Nanobody swaps against bacterial ferrous iron transport protein A

Target, ferrous iron transport protein A: MDKKSAQNIEKPDTGSKSPESLKPLSDLPRESRAIVRYLRGGRGFSARLASMGVTPGVEVTVLQNFGRGPMIVTVRDTRIALGRGEAHKVLVEAL

Starting nanobody (both chains numbered sequentially): QVQLQESGGGLVQAGGSLRLSCAASGQISGIPIMGWFRQAPGKEREFVALILLVYDYPYYADSVQGRFTISRDNAETTVYLQMNSLKPEDTAVYYCAAGKNNVLDDSKYYDYWGQGTQVTVSS

Predicted structure:
């Protein structure tokens, strides 16, 4: 358990920052701006988000987050909807 | 692979109502989003309303918020647009659309389109 998954090298920034400096996208209120840092899902999840422009290093702006239902964000002028579980798996650095 | 057929368009006086229907057929399982766009002569196609099917969640353009209601039947094959308090500026060809991902109000991300139904609102 602490071998391969704990040694996942595609997320090196996790080791260089405290967990409190990154938070799930789902926690950000309306009008927040943030930079995507990690996607905490499998390959299918990451590919689907990438198809909508959500990749590490990209800025997102929260348009709607009522705490229930889908979350709506803008990525490079494209508005997308994310389920709460999806948004929870997107770790961001708030700006 | 997904076919969309609109119906319910027509001529109505300002202040009136119409209900549009969009029947979907083909490989419709797993489609996450369906909605409506409209195009007036000489204008770009603009977003009107959509429903996120997994969440049963409607989303509207500002210009129609409070006047239009999008819904669907429980059989998952038909989406409705109830248009109330219609204005002359609502005159357009209305297109049903469906997409493979949850990109909301950008028409280039919708993969399937109906043929359109004319809505004309007279004063």
């Amino acid at each position: 358990m602490d071998k391969k998954s704990a040694q996942n090298i595609e997320k090196p920034d996790t080791g260089s920052k405290s967990p409190e400096s990154l938070k799930p996208l789902s926690d950000l209120p309306r009008e927040s701006r943030a930079i995507v840092r990690y996607l905490r899902g499998g390959r299918g999840f990451s590919a689907r988000l990438a198809s909508m422009g959500v990749t590490p290093g990209v800025e997102v702006t929260v348009l709607q987050n009522f705490g229930r239902g889908p979350m709506i964000v803008t990525v490079r002028d494209t508005r997308i909807a994310l389920g709460r579980g999806e948004a929870h798996k997107v770790l961001v650095e708030a700006l | 692979q997904v076919q969309l057929q609109e119906s319910g368009g027509g001529l109505v006086q300002a202040g009136g109502s119409l209900r549009l229907s969009c029947a979907a057929s083909g490989q419709i399982s797993g489609i996450p989003i369906m909605g409506w766009f409209r195009q007036a002569p000489g204008k770009e196609r603009e977003f009107v309303a959509l429903i996120l099917l997994v969440y049963d969640y409607p989303y509207y353009a500002d210009s129609v918020q409070g006047r239009f209601t999008i819904s669907r039947d429980n059989a998952e094959t038909t989406v409705y647009l109830q248009m109330n308090s219609l204005k002359p500026e609502d005159t357009a060809v209305y297109y049903c659309a469906a997409g493979k991902n949850n990109v909301l109000d950008d028409s280039k991300y919708y993969d399937y389109w109906g043929q359109g139904t004319q809505v004309t609102v007279s004063s």

All structures and binding outcomes described here are computational predictions, not experimental measurements.

Step 1 was L104F/D105E, in the nanobody's CDR3. L104 lay against target I72, R79 and I80 and shared a backbone hydrogen bond with R79, while D105 formed a salt bridge to that arginine. The variant ranked lower than the starting design, which remained the baseline. No reliable binding mode emerged. Glutamate preserves the charge, so the bulkier ring at 104 seemed the likelier problem, though the swaps were not separated here.

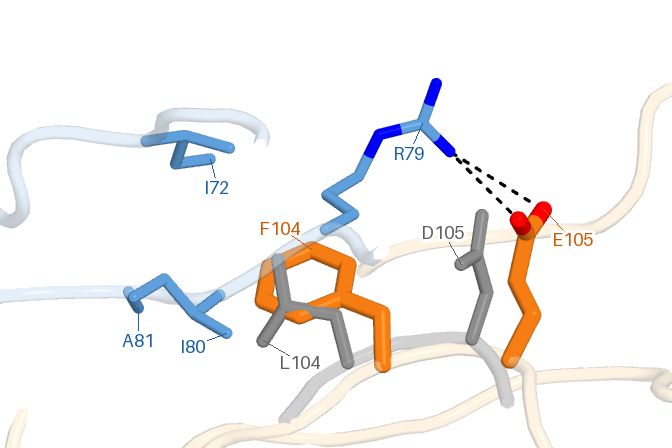
L104F/D105E near target I72, R79, I80 and A81, with old side chains in gray, new ones in orange and target residues in blue. Throughout, dashed lines are the polar contacts of just the one model drawn; the description keeps to bonds found in a majority of the models.

Step 2 tried Y55K/N102F. In CDR2, Y55 touched target P70 and G83 and hydrogen-bonded to the G83 backbone; in CDR3, N102 touched target A81 and paired with its backbone. Predicted binding was weaker, and the pair was dropped. The model could not place the nanobody with confidence. Lysine may cover the proline and glycine less well than a flat ring, but F102 could also have contributed.

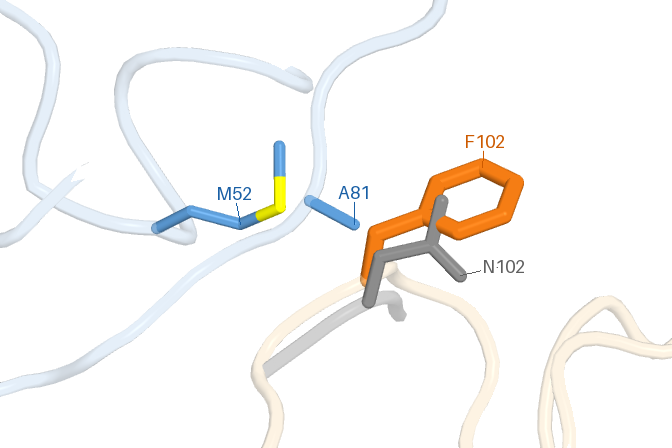
N102F beside target M52 and A81.

Step 3, Y55W/N102L, replaced the same tyrosine at target P70 and G83 and the same asparagine at A81. This combination was predicted to stabilize the complex and became the baseline. W55 lacked the hydrogen bond to G83 but spread across G69, P70, L82 and G83. L102 kept both the contact and the backbone bond with A81. Broader nonpolar coverage plausibly explained the gain, though neither swap could be credited alone.

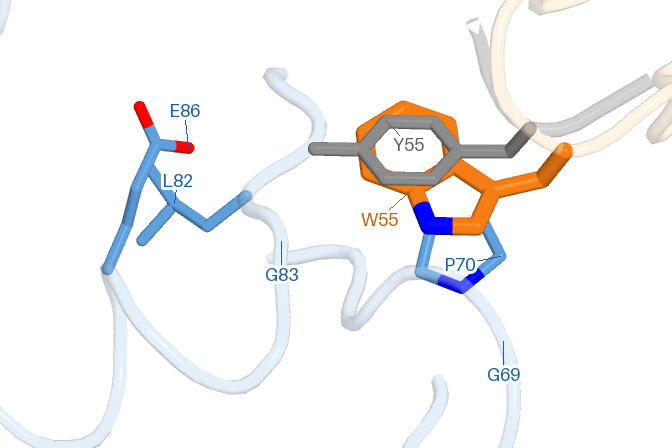
Y55W with target G69, P70, L82, G83 and E86.

Step 4 combined L52R/Y59P/L104G. In CDR2, L52 rested on target P70 and A81, and Y59 lay against I72 while hydrogen-bonding to R79. L104 occupied the neighbouring I72/R79/I80 patch. The variant ranked far lower and was discarded. Its placement on the target was uncertain. Putting a charge on a nonpolar surface, constraining the backbone with proline and removing the leucine side chain could each have been costly.

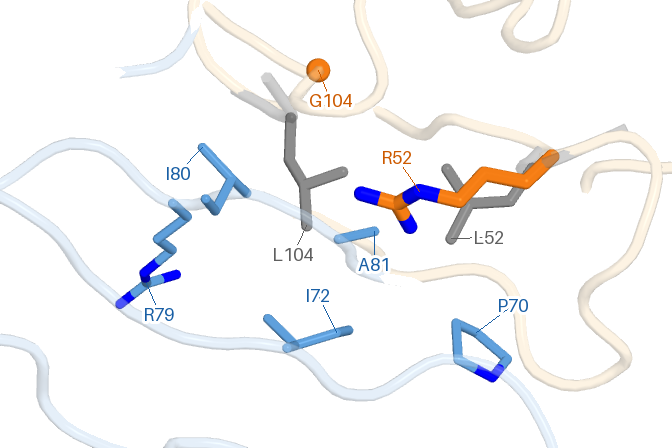
L52R and L104G, overlaid on the earlier design's pose, with target P70, I72, R79, I80 and A81.

In step 5, L52I/Y59W/L102E replaced the nanobody residues touching target P70 and A81 (L52), I72 and R79 (Y59), and A81 again (L102). The swaps were expected to reduce affinity, so the baseline stood. I52 only grazed its partners, W59 kept I72 but lost the hydrogen bond to R79, and W55 slipped off G69. E102 retained the A81 contacts and added a salt bridge to target R48, which apparently did not offset the losses.

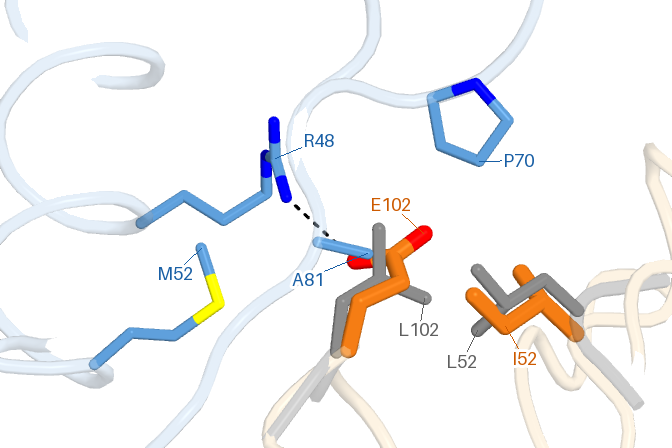
L102E and L52I with target R48, M52, P70 and A81.

Step 6 was K100L alone, at a CDR3 position with no lasting target contact. Predicted binding was essentially unchanged, and the swap was not kept. Leucine did not engage the target either, which probably explained the indifference.

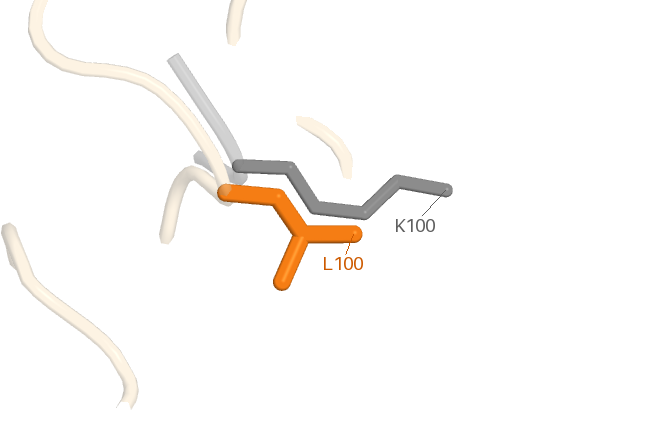
K100L, with no target residue close enough to draw.

Step 7 introduced V103Y/L104E. Nanobody V103 sat among target M52, T78 and I80, next to L104 on I72, R79 and I80. The pair was predicted to destabilize the complex severely and was set aside. No dependable pose was found. Tyrosine may have been too large for the valine's space, and glutamate, despite the nearby arginine, would be a poor partner for the target's isoleucines.

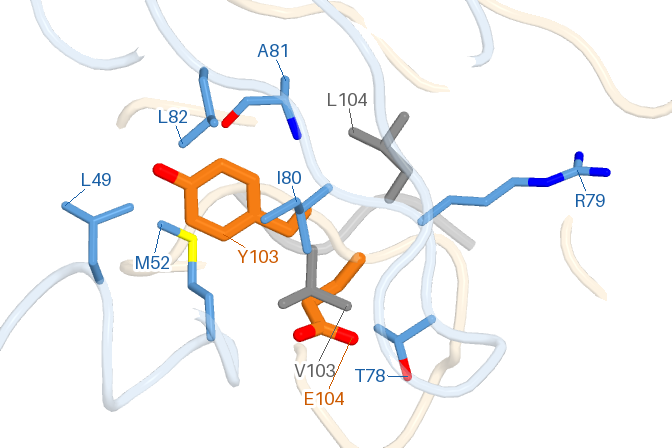
V103Y/L104E, overlaid on the earlier design's pose, with target L49, M52 and T78 through L82.

Step 8 was Y57V/L104W/D105Y. Y57, in CDR2, hydrogen-bonded to target Q64 and leaned on P70; L104 covered the patch around I72, and D105 paired with R79. Predicted binding was much weaker, leaving the baseline in place. The model settled on no clear arrangement. Valine cannot make the Q64 hydrogen bond, tyrosine cannot form the salt bridge, and tryptophan may have crowded position 104.

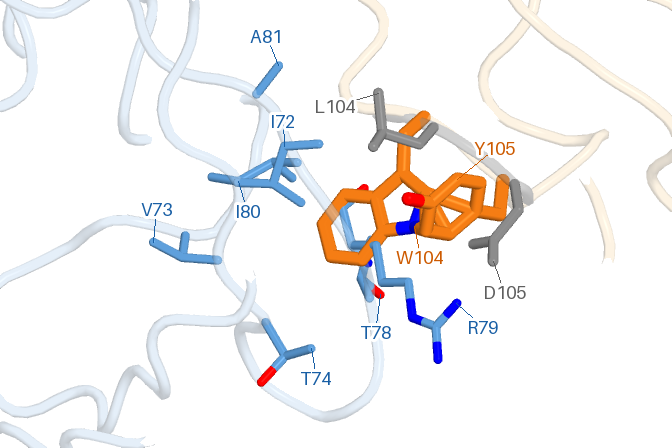
L104W and D105Y, overlaid on the earlier design's pose, with target I72, V73, T74 and T78 through A81.

Step 9 tested V54R/G99S/V103I. Of the replaced residues, only V103 steadily touched the target, at M52, T78 and I80. The design ranked higher, and all three swaps were carried forward. I103 met the same residues, R54 and S99 made no steady contact, and nanobody N101 lost its contact with M52. The slightly larger isoleucine may have filled the space better, but indirect effects of the other swaps on CDR2 and CDR3 were also possible.

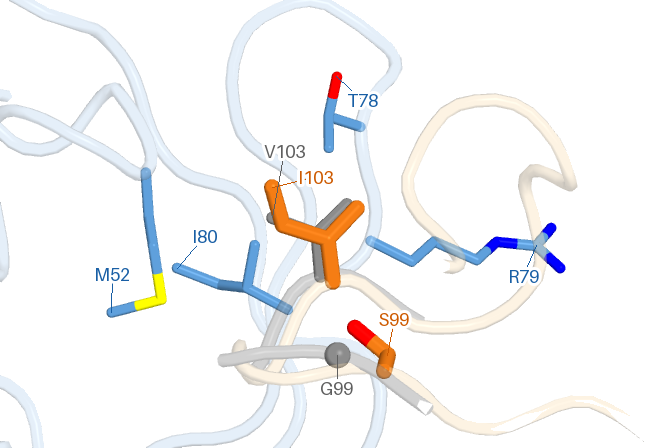
V103I and G99S with target M52, T78, R79 and I80.

Step 10 made the single swap L102F, where leucine touched target A81 and bonded to its backbone. Phenylalanine was expected to reduce affinity, and leucine stayed. F102 preserved both interactions, so the contacts did not explain the decline.

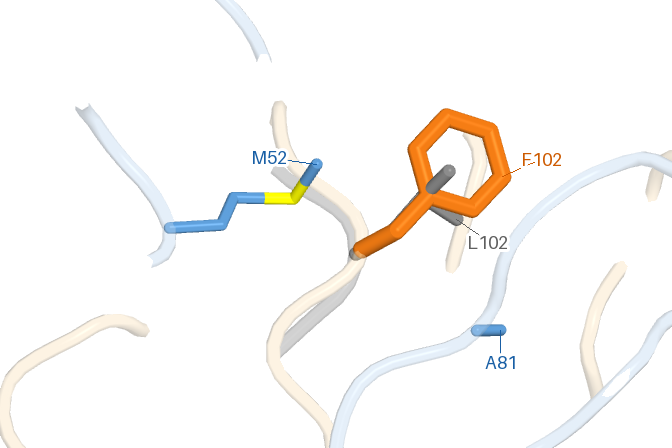
L102F beside target M52 and A81.

Step 11 paired a CDR1 swap with one in CDR3, P32K/K100L. Neither old residue had a persistent target contact. Predicted binding was stronger, and this became the baseline. The new residues also stayed off the target, leaving no direct explanation. K100L had been neutral in step 6, which hinted at P32K or the combination, although the baseline had changed since then.

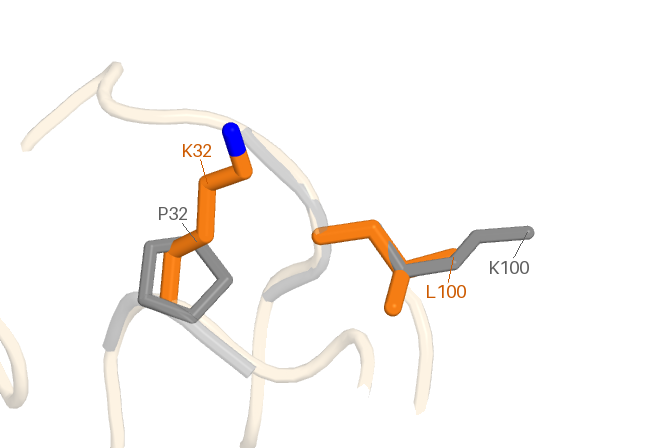
P32K/K100L, with no target residue near enough to show.

Step 12 was Y57D/L102F/D105S. Y57 touched target Q64 and P70 and hydrogen-bonded to Q64, L102 held A81, and D105 was salt-bridged to R79. The variant ranked far below the baseline and was not kept. It could not be positioned reliably. F102 had already been unfavorable alone, and losing the ring at 57 and the charge at 105 probably added to the cost.

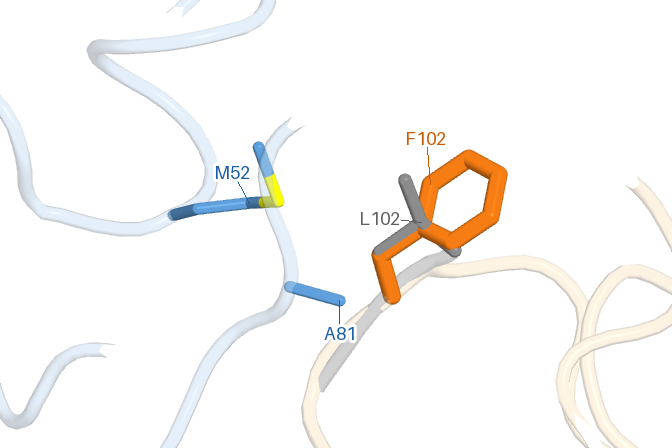
L102F with target M52 and A81.

Step 13 took D105E by itself, changing the acid that paired with target R79. The swap was expected to enhance affinity and joined the baseline. E105 kept the salt bridge, and its extra methylene may have let the charges meet more comfortably. This also pointed to L104F as the liability in step 1, albeit on a different background.

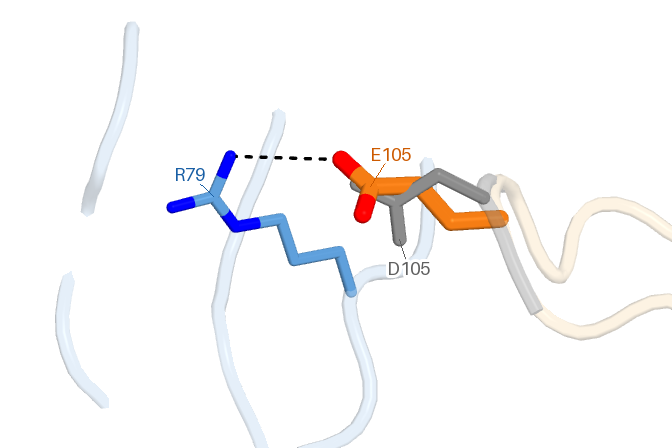
D105E beside target R79.

Step 14 tried L102M/L104R, replacing the nanobody leucines that touched and backbone-bonded to target A81 and R79, respectively. The pair was predicted to destabilize the complex greatly and was dropped. No trustworthy pose remained. Methionine is a mild substitute for leucine, so the likelier cause was a positive charge placed beside target R79 and against I72 and I80.

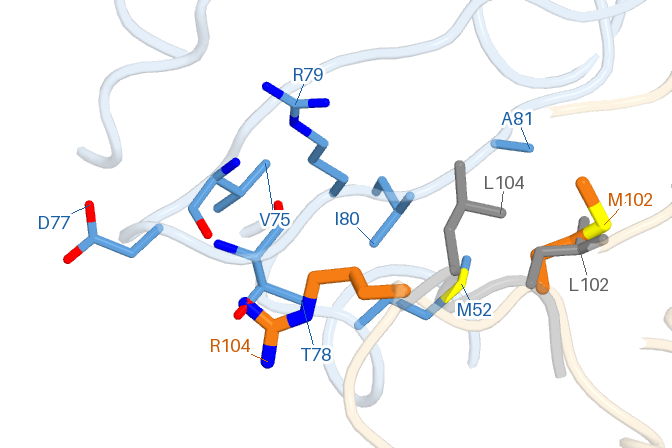
L104R and L102M, overlaid on the earlier design's pose, with target M52, V75 and D77 through A81.

Step 15, L52I/Y57I/Y59H, changed CDR2 at its contacts with target P70 and A81 (L52), Q64 and P70 (Y57), and I72 and R79 (Y59). Predicted binding was far weaker, and the baseline held. I52 merely brushed A81, I57 kept P70 without the Q64 hydrogen bond, and H59 hardly reached I72 or R79. W55 also lost G69 and L82. In CDR3, I103 picked up contact with I80 and E105 lay closer against R79, but this apparently could not compensate for a loosened CDR2.

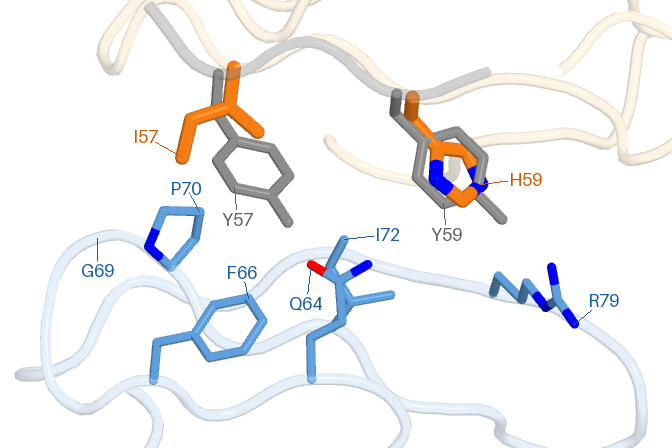
Y57I and Y59H with target Q64, F66, G69, P70, I72 and R79.

Step 16 was W55L/Y57W. W55 covered target G69, P70, L82 and G83, while Y57 touched P70 and hydrogen-bonded to Q64. The variant ranked much lower and was discarded. Its binding mode was unresolved. Leucine offers less flat surface than tryptophan, and W57 lacks the tyrosine hydroxyl, so either swap could have been responsible.

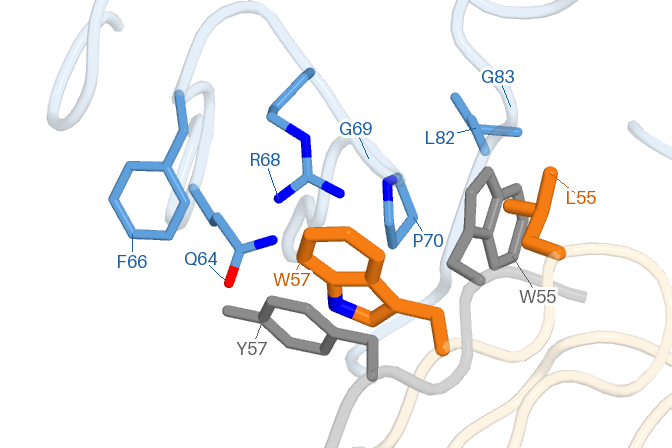
Y57W and W55L with target Q64, F66, R68, G69, P70, L82 and G83.

The best design overall was the baseline from step 13, carrying P32K/V54R/Y55W/G99S/K100L/N102L/V103I/D105E. It ranked far higher than the starting nanobody, and its interface was predicted with confidence.

Final nanobody: QVQLQESGGGLVQAGGSLRLSCAASGQISGIKIMGWFRQAPGKEREFVALILLRWDYPYYADSVQGRFTISRDNAETTVYLQMNSLKPEDTAVYYCAASLNLILEDSKYYDYWGQGTQVTVSS

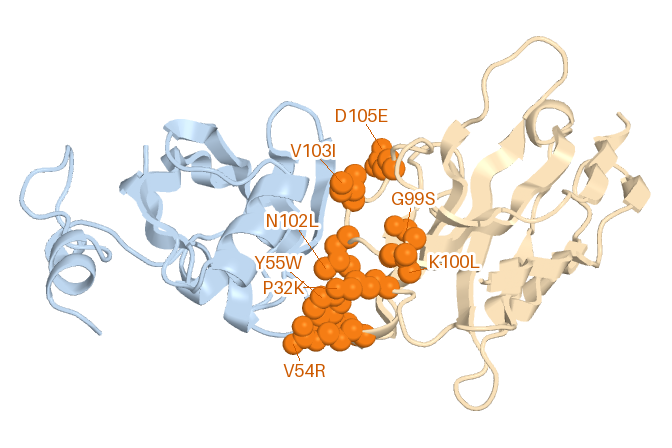
The final complex, with the target in pale blue, the nanobody in pale orange and side chains that differ from the start as orange spheres.

The predictions favor a binder that pairs its CDR3 backbone with the target strand at R79 and A81 and surrounds that pairing with medium-sized aliphatic side chains. In this nanobody, those were L102 on target A81, I103 on M52, and L104 on I72, R79 and I80. An acid at 105 suited target R79, with glutamate preferred to aspartate. In CDR2, the favored set was L52 on target P70 and A81, a broad W55 across G69, P70, L82 and G83, and tyrosines at 57 and 59 that combined ring contacts with hydrogen bonds to Q64 and R79. Swaps away from the interface accompanied some gains, for reasons the contacts left open.

The predictions argue against phenylalanine at binder position 102. Every variant that lost the acid at 105 or replaced L52, Y57, Y59 or L104 also ranked lower, though always with other swaps present. Position 104 looked especially restrictive, with aromatic, charged and glycine replacements all appearing only in designs with weaker predicted binding.